Q: Which surface of the target does this nanobody cover?

A: A mostly helical face, with an acidic patch, a hydrophobic groove and a basic rim. The target comes from the large subunit of a Clostridiaceae class III (anaerobic) ribonucleotide reductase.

Q: Here is the target: MKVIKRDGSLQDFDIDKIIKSIQAASDDIGEPLNESDLHNIAKDIDGELKGLGKDEVSFEIIRRIIVDTLNREGFKDVAKAYLEY

And the starting nanobody: EVQLLESGGGLVQPGGSLRLSCAASGFTSKIPEYSWVRQAPGKGPEWVSGITNRGGYTYYADSVKGRFTISRDNSKNTLYLQMNSLRAEDTAVYYCAREDFLPDLSSRLYRGQGTLVTVSS

Here is the predicted structure of the unmutated complex.
């Protein structure tokens, strides 16, 4: 899967980079996520992206999926931190 | 202007210890990951260790686990690498690095000029 960036260019999707960015956001607000929660968040994000059935997805859609997943799993403060950077 | 400045390198005998420091300044992003990357003579760069801004997560390459400890002092805006049980293969230029995660799911990388660590009898 490719990420469509703001300028229209394509970047390979990297779930590990997404997870690191979530870890960085949770750390920034002093609420680091445990390993089990990170695993569930990663699994849900990956499943939702695969469920789109698309080879190319805009970064805005992926970002929305991340924020919605964090909110749904009960990490509202982390979702807010992630959205606001 | 943004800066990363490493210090603390030098010559040390095998089994010895050194502590590297990296002073960070001028950065405005709020979601960074700091890291140490080393480059041995004639070789490509090797990622060594990483840490989130407040230290909630730490990461280590297998080659240094149990011997190296990454840490930060946020009051001094300084990154550290404590290196124990040093070996000849740890000889390298050690670079302080910072990755800023961006909203478009990319990142911006910064690297300092490096500090030389030589482990030799």
């Amino acid at each position: 899967m490719k990420v469509i960036k703001r300028d229209g260019s394509l970047q390979d999707f990297d779930i590990d980079k997404i997870i690191k960015s979530i870890q960085a956001a949770s750390d920034d607000i002093g609420e680091p996520l445990n390993e089990s929660d990170l695993h569930n968040i990663a699994k849900d994000i990956d499943g939702e992206l695969k469920g789109l059935g698309k080879d190319e997805v805009s970064f805005e859609i992926i970002r929305r999926i991340i924020v919605d997943t964090l909110n749904r799993e009960g990490f509202k403060d982390v979702a807010k931190a992630y959205l606001e950077y | 202007e943004v800066q990363l400045l490493e210090s603390g390198g030098g010559l040390v005998q095998p089994g010895g210890s050194l502590r590297l420091s990296c002073a960070a300044s001028g950065f405005t992003s709020k979601i960074p990951e700091y890291s140490w990357v080393r480059q041995a003579p004639g070789k490509g760069p090797e990622w060594v260790s990483g840490i989130t801004n407040r230290g909630g997560y730490t990461y280590y390459a297998d080659s240094v686990k149990g011997r190296f400890t990454i840490s930060r002092d946020n009051s001094k805006n300084t990154l550290y690498l404590q290196m124990n049980s040093l070996r000849a293969e740890d000889t390298a230029v050690y670079y302080c690095a910072r990755e800023d995660f961006l909203p478009d799911l990319s990142s911006r990388l910064y690297r300092g000029q490096g500090t030389l660590v030589t482990v030799s009898s």

How should I read the results?

A: All binding effects are estimated from modeled structures, with no experimental testing. Each variant is compared with the baseline, the best design so far. Swaps are always in the binder, and numbering is sequential along each chain, without an antibody scheme.

Q: What do Y59P and P103L do? Y59 hydrogen-bonds to target Q23, while P103 touches target R63 and Y85.

A: They are predicted to be very harmful. No reliable pose emerges, though proline may disturb the strand beside CDR2.

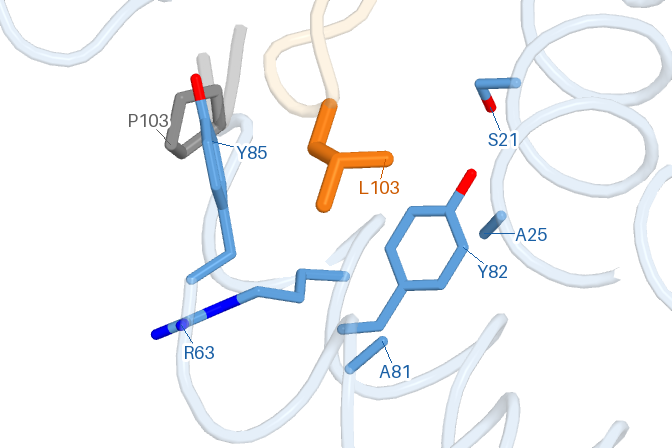
P103L near target R63 and Y85, with the old side chain gray, the new orange and the target blue. Throughout, dashed lines are the polar contacts of just the one model drawn; the text counts only contacts that most of the models share.

Q: And T52Y with L105F? T52 hydrogen-bonds to target D27; L105 lies against target I18, F59 and I62.

A: This pair is predicted to be helpful and becomes the baseline. Y52 hydrogen-bonds to target Q23 and covers A24 and D27, while F105 additionally reaches target R63 and I66. The rings probably fill space the smaller residues leave empty.

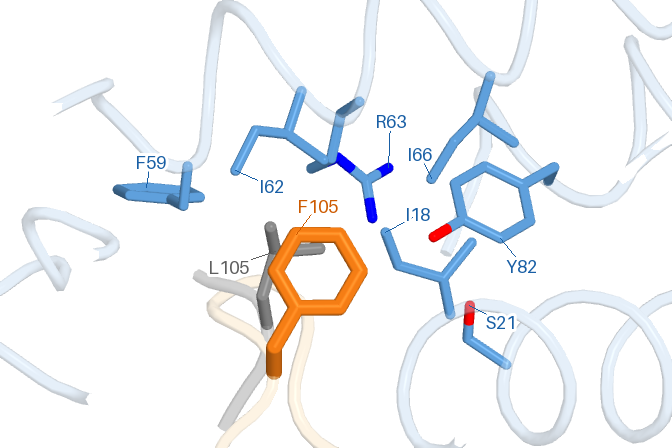
L105F among target I18, F59, I62 and I66.

Q: What about E33I and F101L? E33 in CDR1 grazes target K20; F101 in CDR3 rests on target K20 and A24.

A: Predicted to be very helpful, both are kept. I33 lies against target K20, while L101 contacts target K17, K20 and S21 and makes a backbone hydrogen bond to Y85. Aliphatic side chains may suit the lysines' hydrocarbon stems.

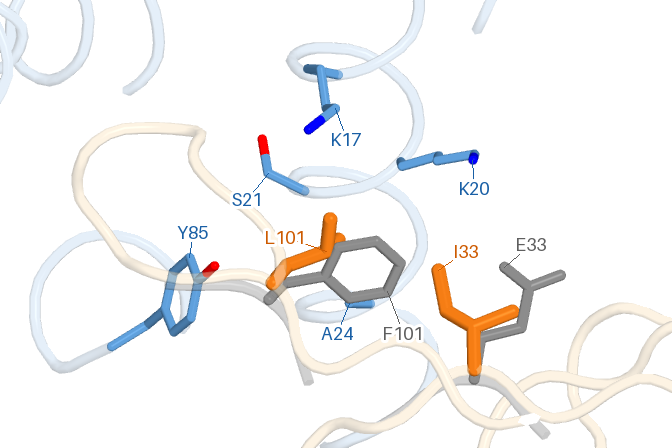
E33I and F101L beside target K17, K20 and S21.

Q: Y52S with S107D? Y52 spans target Q23 to D27, and S107 hydrogen-bonds to target K17.

A: Together they are predicted to be very harmful. S52 bonds to target D27 and D107 forms a salt bridge with target K17, but binder I33 and E99 lose target K20. Those losses and the missing ring may outweigh the new bridge.

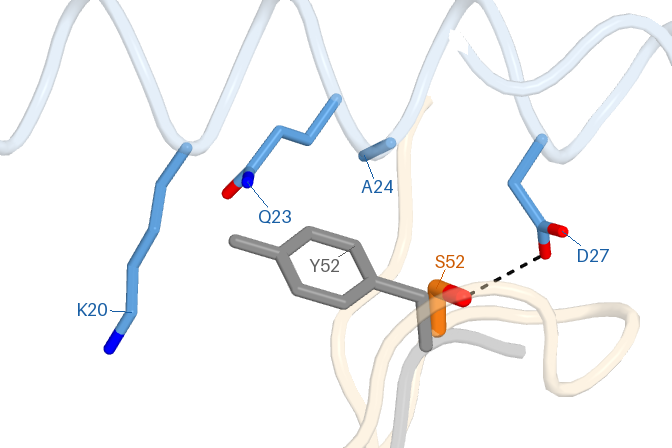
Y52S beside target Q23, A24 and D27.

Q: Suppose Y52S comes with F105L, replacing the ring against target I18, F59, I62 and I66?

A: That double reversion is predicted to be very harmful. S52 touches only target D27, and L105 packs only against target I62, suggesting a looser fit at both sites.

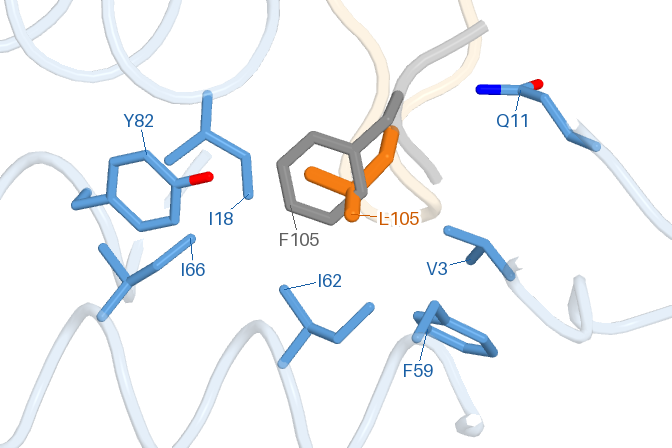
F105L among target I18, F59, I62 and I66.

Q: How about P32A and S106D? Binder P32 has no steady contact; S106 brushes target K5, Q11 and K17.

A: The variant is predicted to be helpful and is the new baseline. A32 also lacks steady contacts, while D106 forms a salt bridge with target K5. Charge pairing is a plausible reason, though A32 could affect loop shape.

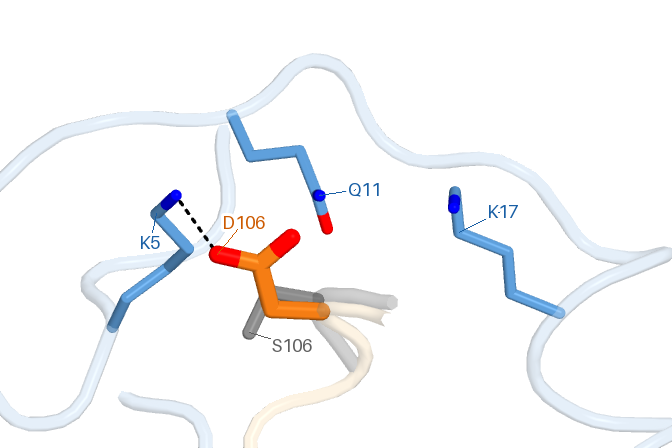
S106D near target K5, Q11 and K17.

Q: And F105L with D106S, changing the groove's ring and target K5's partner?

A: These are predicted to be harmful. L105 touches target V3, I18 and I62 but misses F59 and I66, and S106 loses the salt bridge. Both losses may contribute.

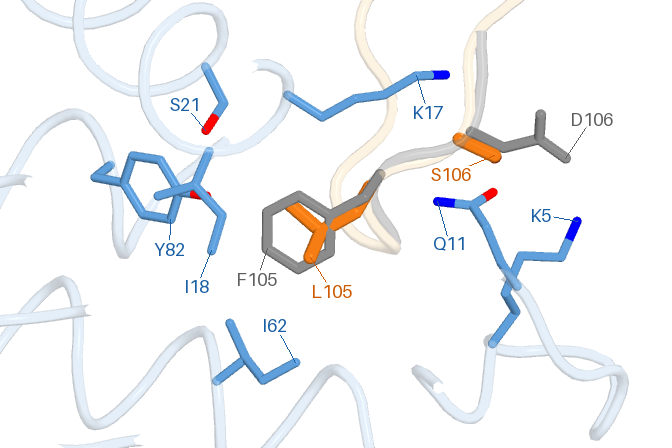
F105L and D106S near target K5, I18 and I62.

Q: Y52E with D106E? The old residues bond to target Q23 and K5, respectively.

A: The combination is predicted to be very harmful, and its placement is uncertain. Glutamate at 52 might be repelled by target D27.

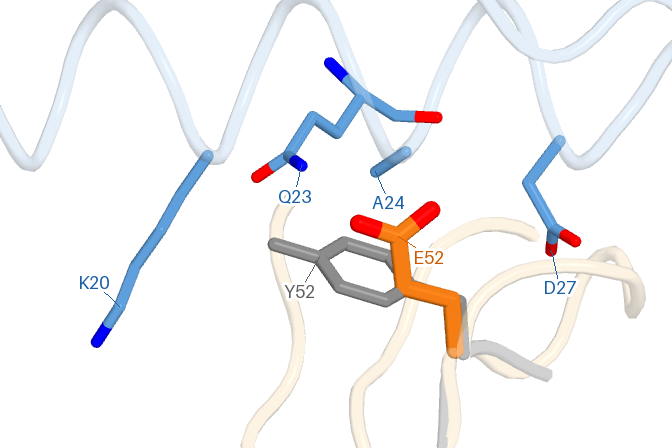
Y52E, overlaid on the baseline pose, near target Q23 and D27.

Q: What of G56Q and S107L? G56's backbone bonds to target D27; S107 now has no steady partner.

A: They are predicted to be very harmful, with no dependable pose. The CDR2 turn may need glycine's backbone freedom.

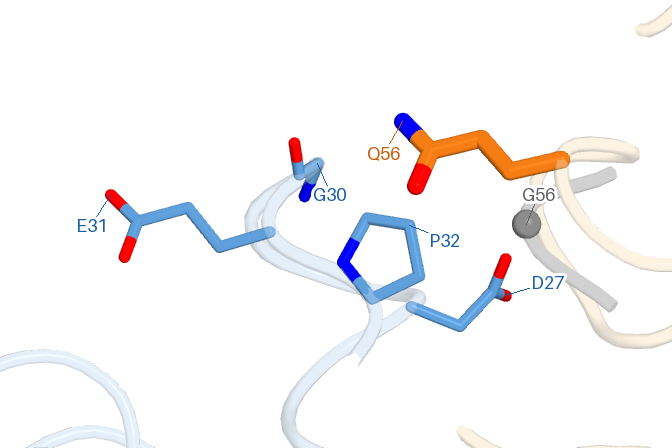
G56Q, overlaid on the baseline pose, near target D27 and P32.

Q: I31V with Y57H? I31 touches target A24, D28 and Y85. Y57 covers target Q23, D27 and P32 and bonds to S26 and L33.

A: This pairing is predicted to be harmful. V31 loses target D28. H57 bonds to target Q23 and L33 but loses S26, D27 and P32, while binder Y52 and Y59 lose their bonds to Q23. The smaller residues probably cover the helix less well.

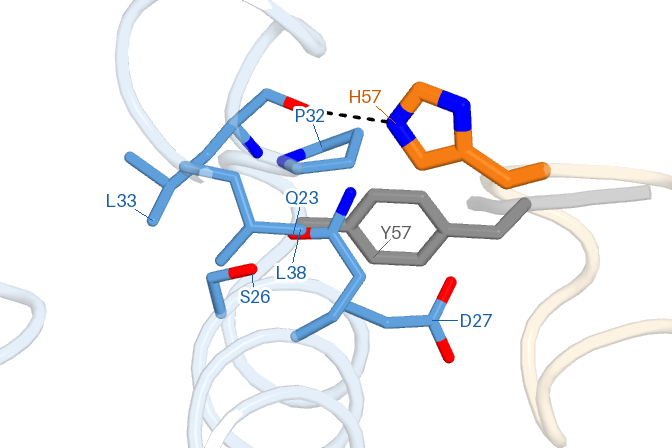
Y57H beside target Q23, S26 and P32.

Q: And G55H with D104E? G55's backbone bonds to target D27; D104 touches target K5 and F59 and bonds to R6's backbone.

A: They are predicted to be very harmful. No trustworthy pose shows why, though histidine could strain the turn and glutamate could overreach.

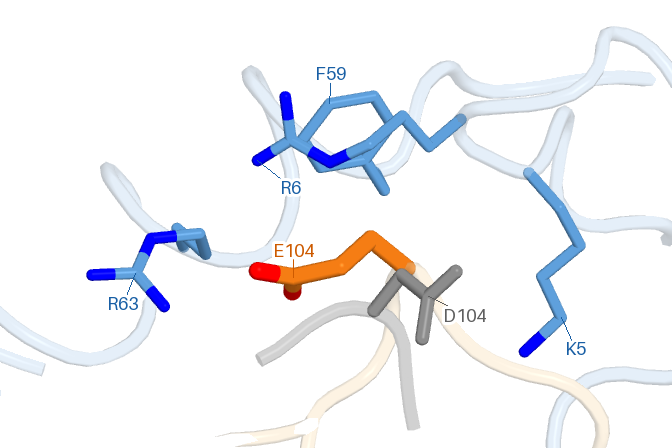
D104E near target K5, R6 and F59.

Q: R54H with F105L? R54 lies along target D27 and D28, and F105 occupies the groove.

A: These swaps are predicted to be very harmful. H54 loses target D28, L105 keeps only target I18 and I62, and binder D104 loses target R6. Both ends of the interface appear to loosen.

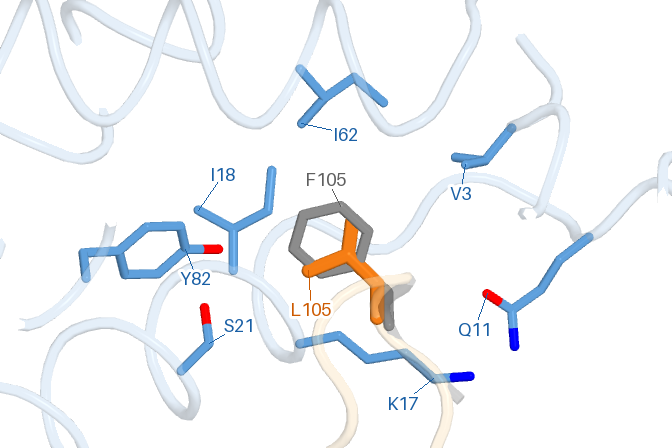
F105L near target I18 and I62.

Q: What if I31R accompanies Y52S? I31 meets target A24, D28 and Y85; Y52 meets target Q23, A24 and D27.

A: The pair is predicted to be harmless, leaving things about level, so the baseline stays. R31 adds a salt bridge with target D28 and a hydrogen bond to the backbone of target A81. That may offset S52 reaching only target D27.

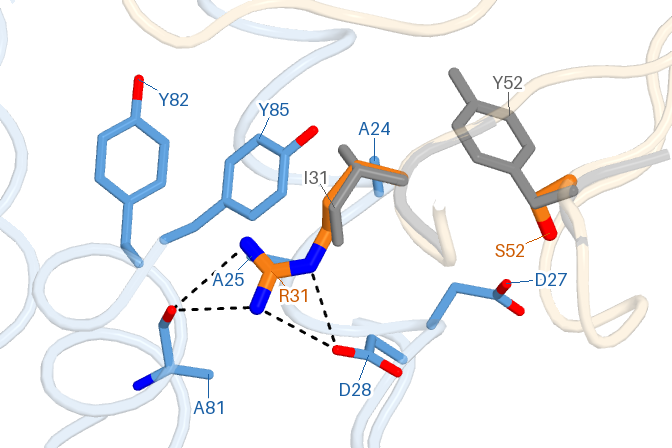
I31R and Y52S near target D27, D28 and A81.

Q: And I31M with F105S, at that same CDR1 site and in the groove?

A: Here the change is predicted to be very harmful. M31 loses target D28, and S105 makes just a backbone bond to target K17. Serine is probably too small and polar for the groove.

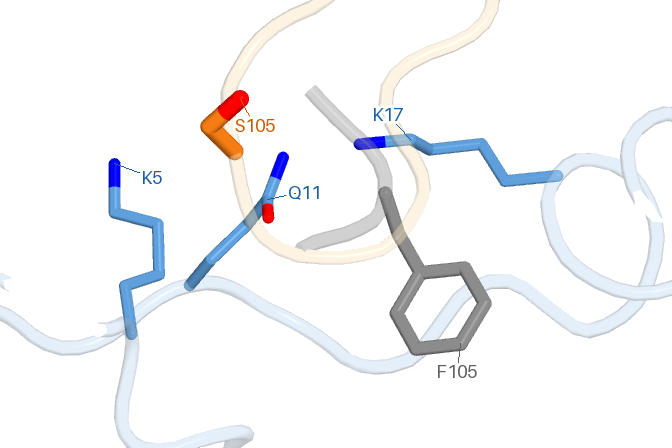
F105S near target K5, Q11 and K17, with the old binder overlaid on the new pose.

Q: Y52W with R54K? Both old residues touch target D27, and Y52 bonds to target Q23.

A: They are predicted to be very harmful. W52 loses that bond but reaches target K20, and K54 gains a salt bridge with target D28. The contacts don't explain so large a setback.

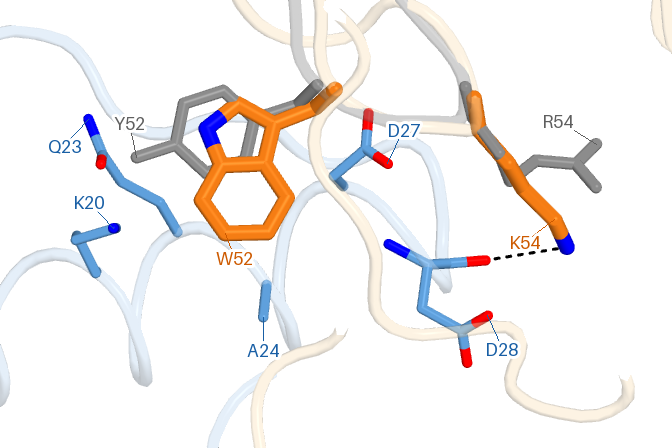
Y52W and R54K near target K20, Q23, D27 and D28.

Q: L102V with D104Q? L102 skims target Y85, while D104 sits against target K5, R6 and F59.

A: This variant is predicted to be very harmful and has no convincing pose. Removing a negative charge beside the basic rim may contribute, although the variant with D104E keeps the charge and also fares badly.

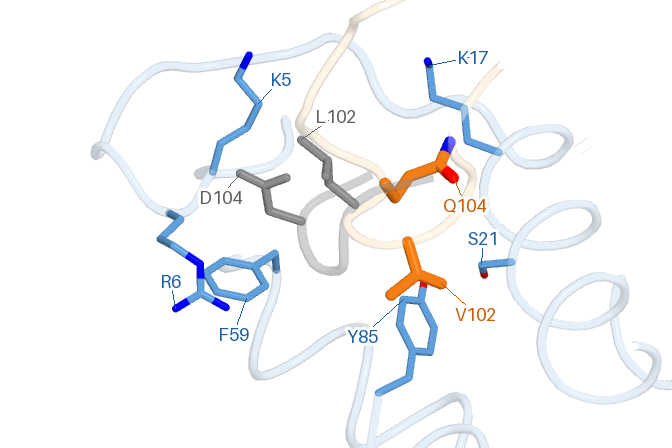
L102V and D104Q, overlaid on the baseline pose, near target K5, R6 and Y85.

Q: And R54K with G55R? Both backbones bond to target D27.

A: These too are predicted to be very harmful. The pose is unresolved, but replacing glycine may again distort the turn.

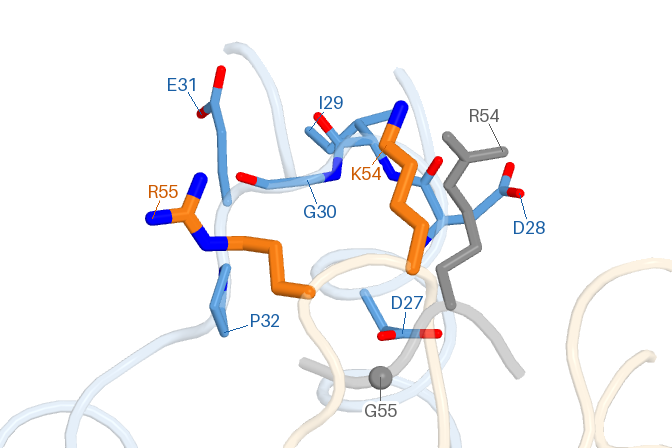
R54K and G55R, overlaid on the baseline pose, near target D27 and D28.

Q: Which design comes out best?

A: The one carrying P32A, E33I, T52Y, F101L, L105F and S106D. It is predicted to bind far better than the start, with a confidently modeled interface.

Its sequence is: EVQLLESGGGLVQPGGSLRLSCAASGFTSKIAIYSWVRQAPGKGPEWVSGIYNRGGYTYYADSVKGRFTISRDNSKNTLYLQMNSLRAEDTAVYYCAREDLLPDFDSRLYRGQGTLVTVSS

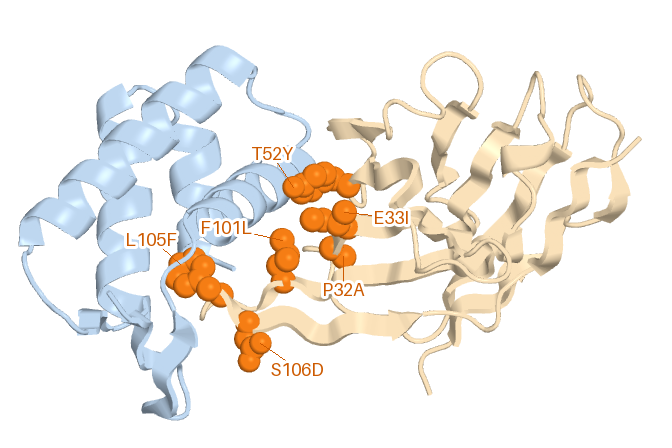
The final complex, with the target pale blue, the binder pale orange and the changed side chains as orange spheres.

Q: So what does this target want from a binder?

A: At the acidic patch, the predictions favor a CDR2 turn whose backbone, from 53 to 56, cradles target D27, with R54 and both glycines intact. Tyrosines at binder 52, 57 and 59 supply packing and hydrogen bonds around target Q23, though serine at 52 is tolerated alongside R31.

Across the middle, they favor aliphatic I31, I33 and L101 against target A24 and K20, with binder E99 pairing with that lysine. In CDR3, they favor phenylalanine at 105 for the groove, flanked by aspartates facing target K5 and R6.

They disfavor shrinking 105, replacing D104 or the turn's glycines, and putting glutamate or tryptophan at 52. Because the swaps come in pairs, each single-position preference remains an inference.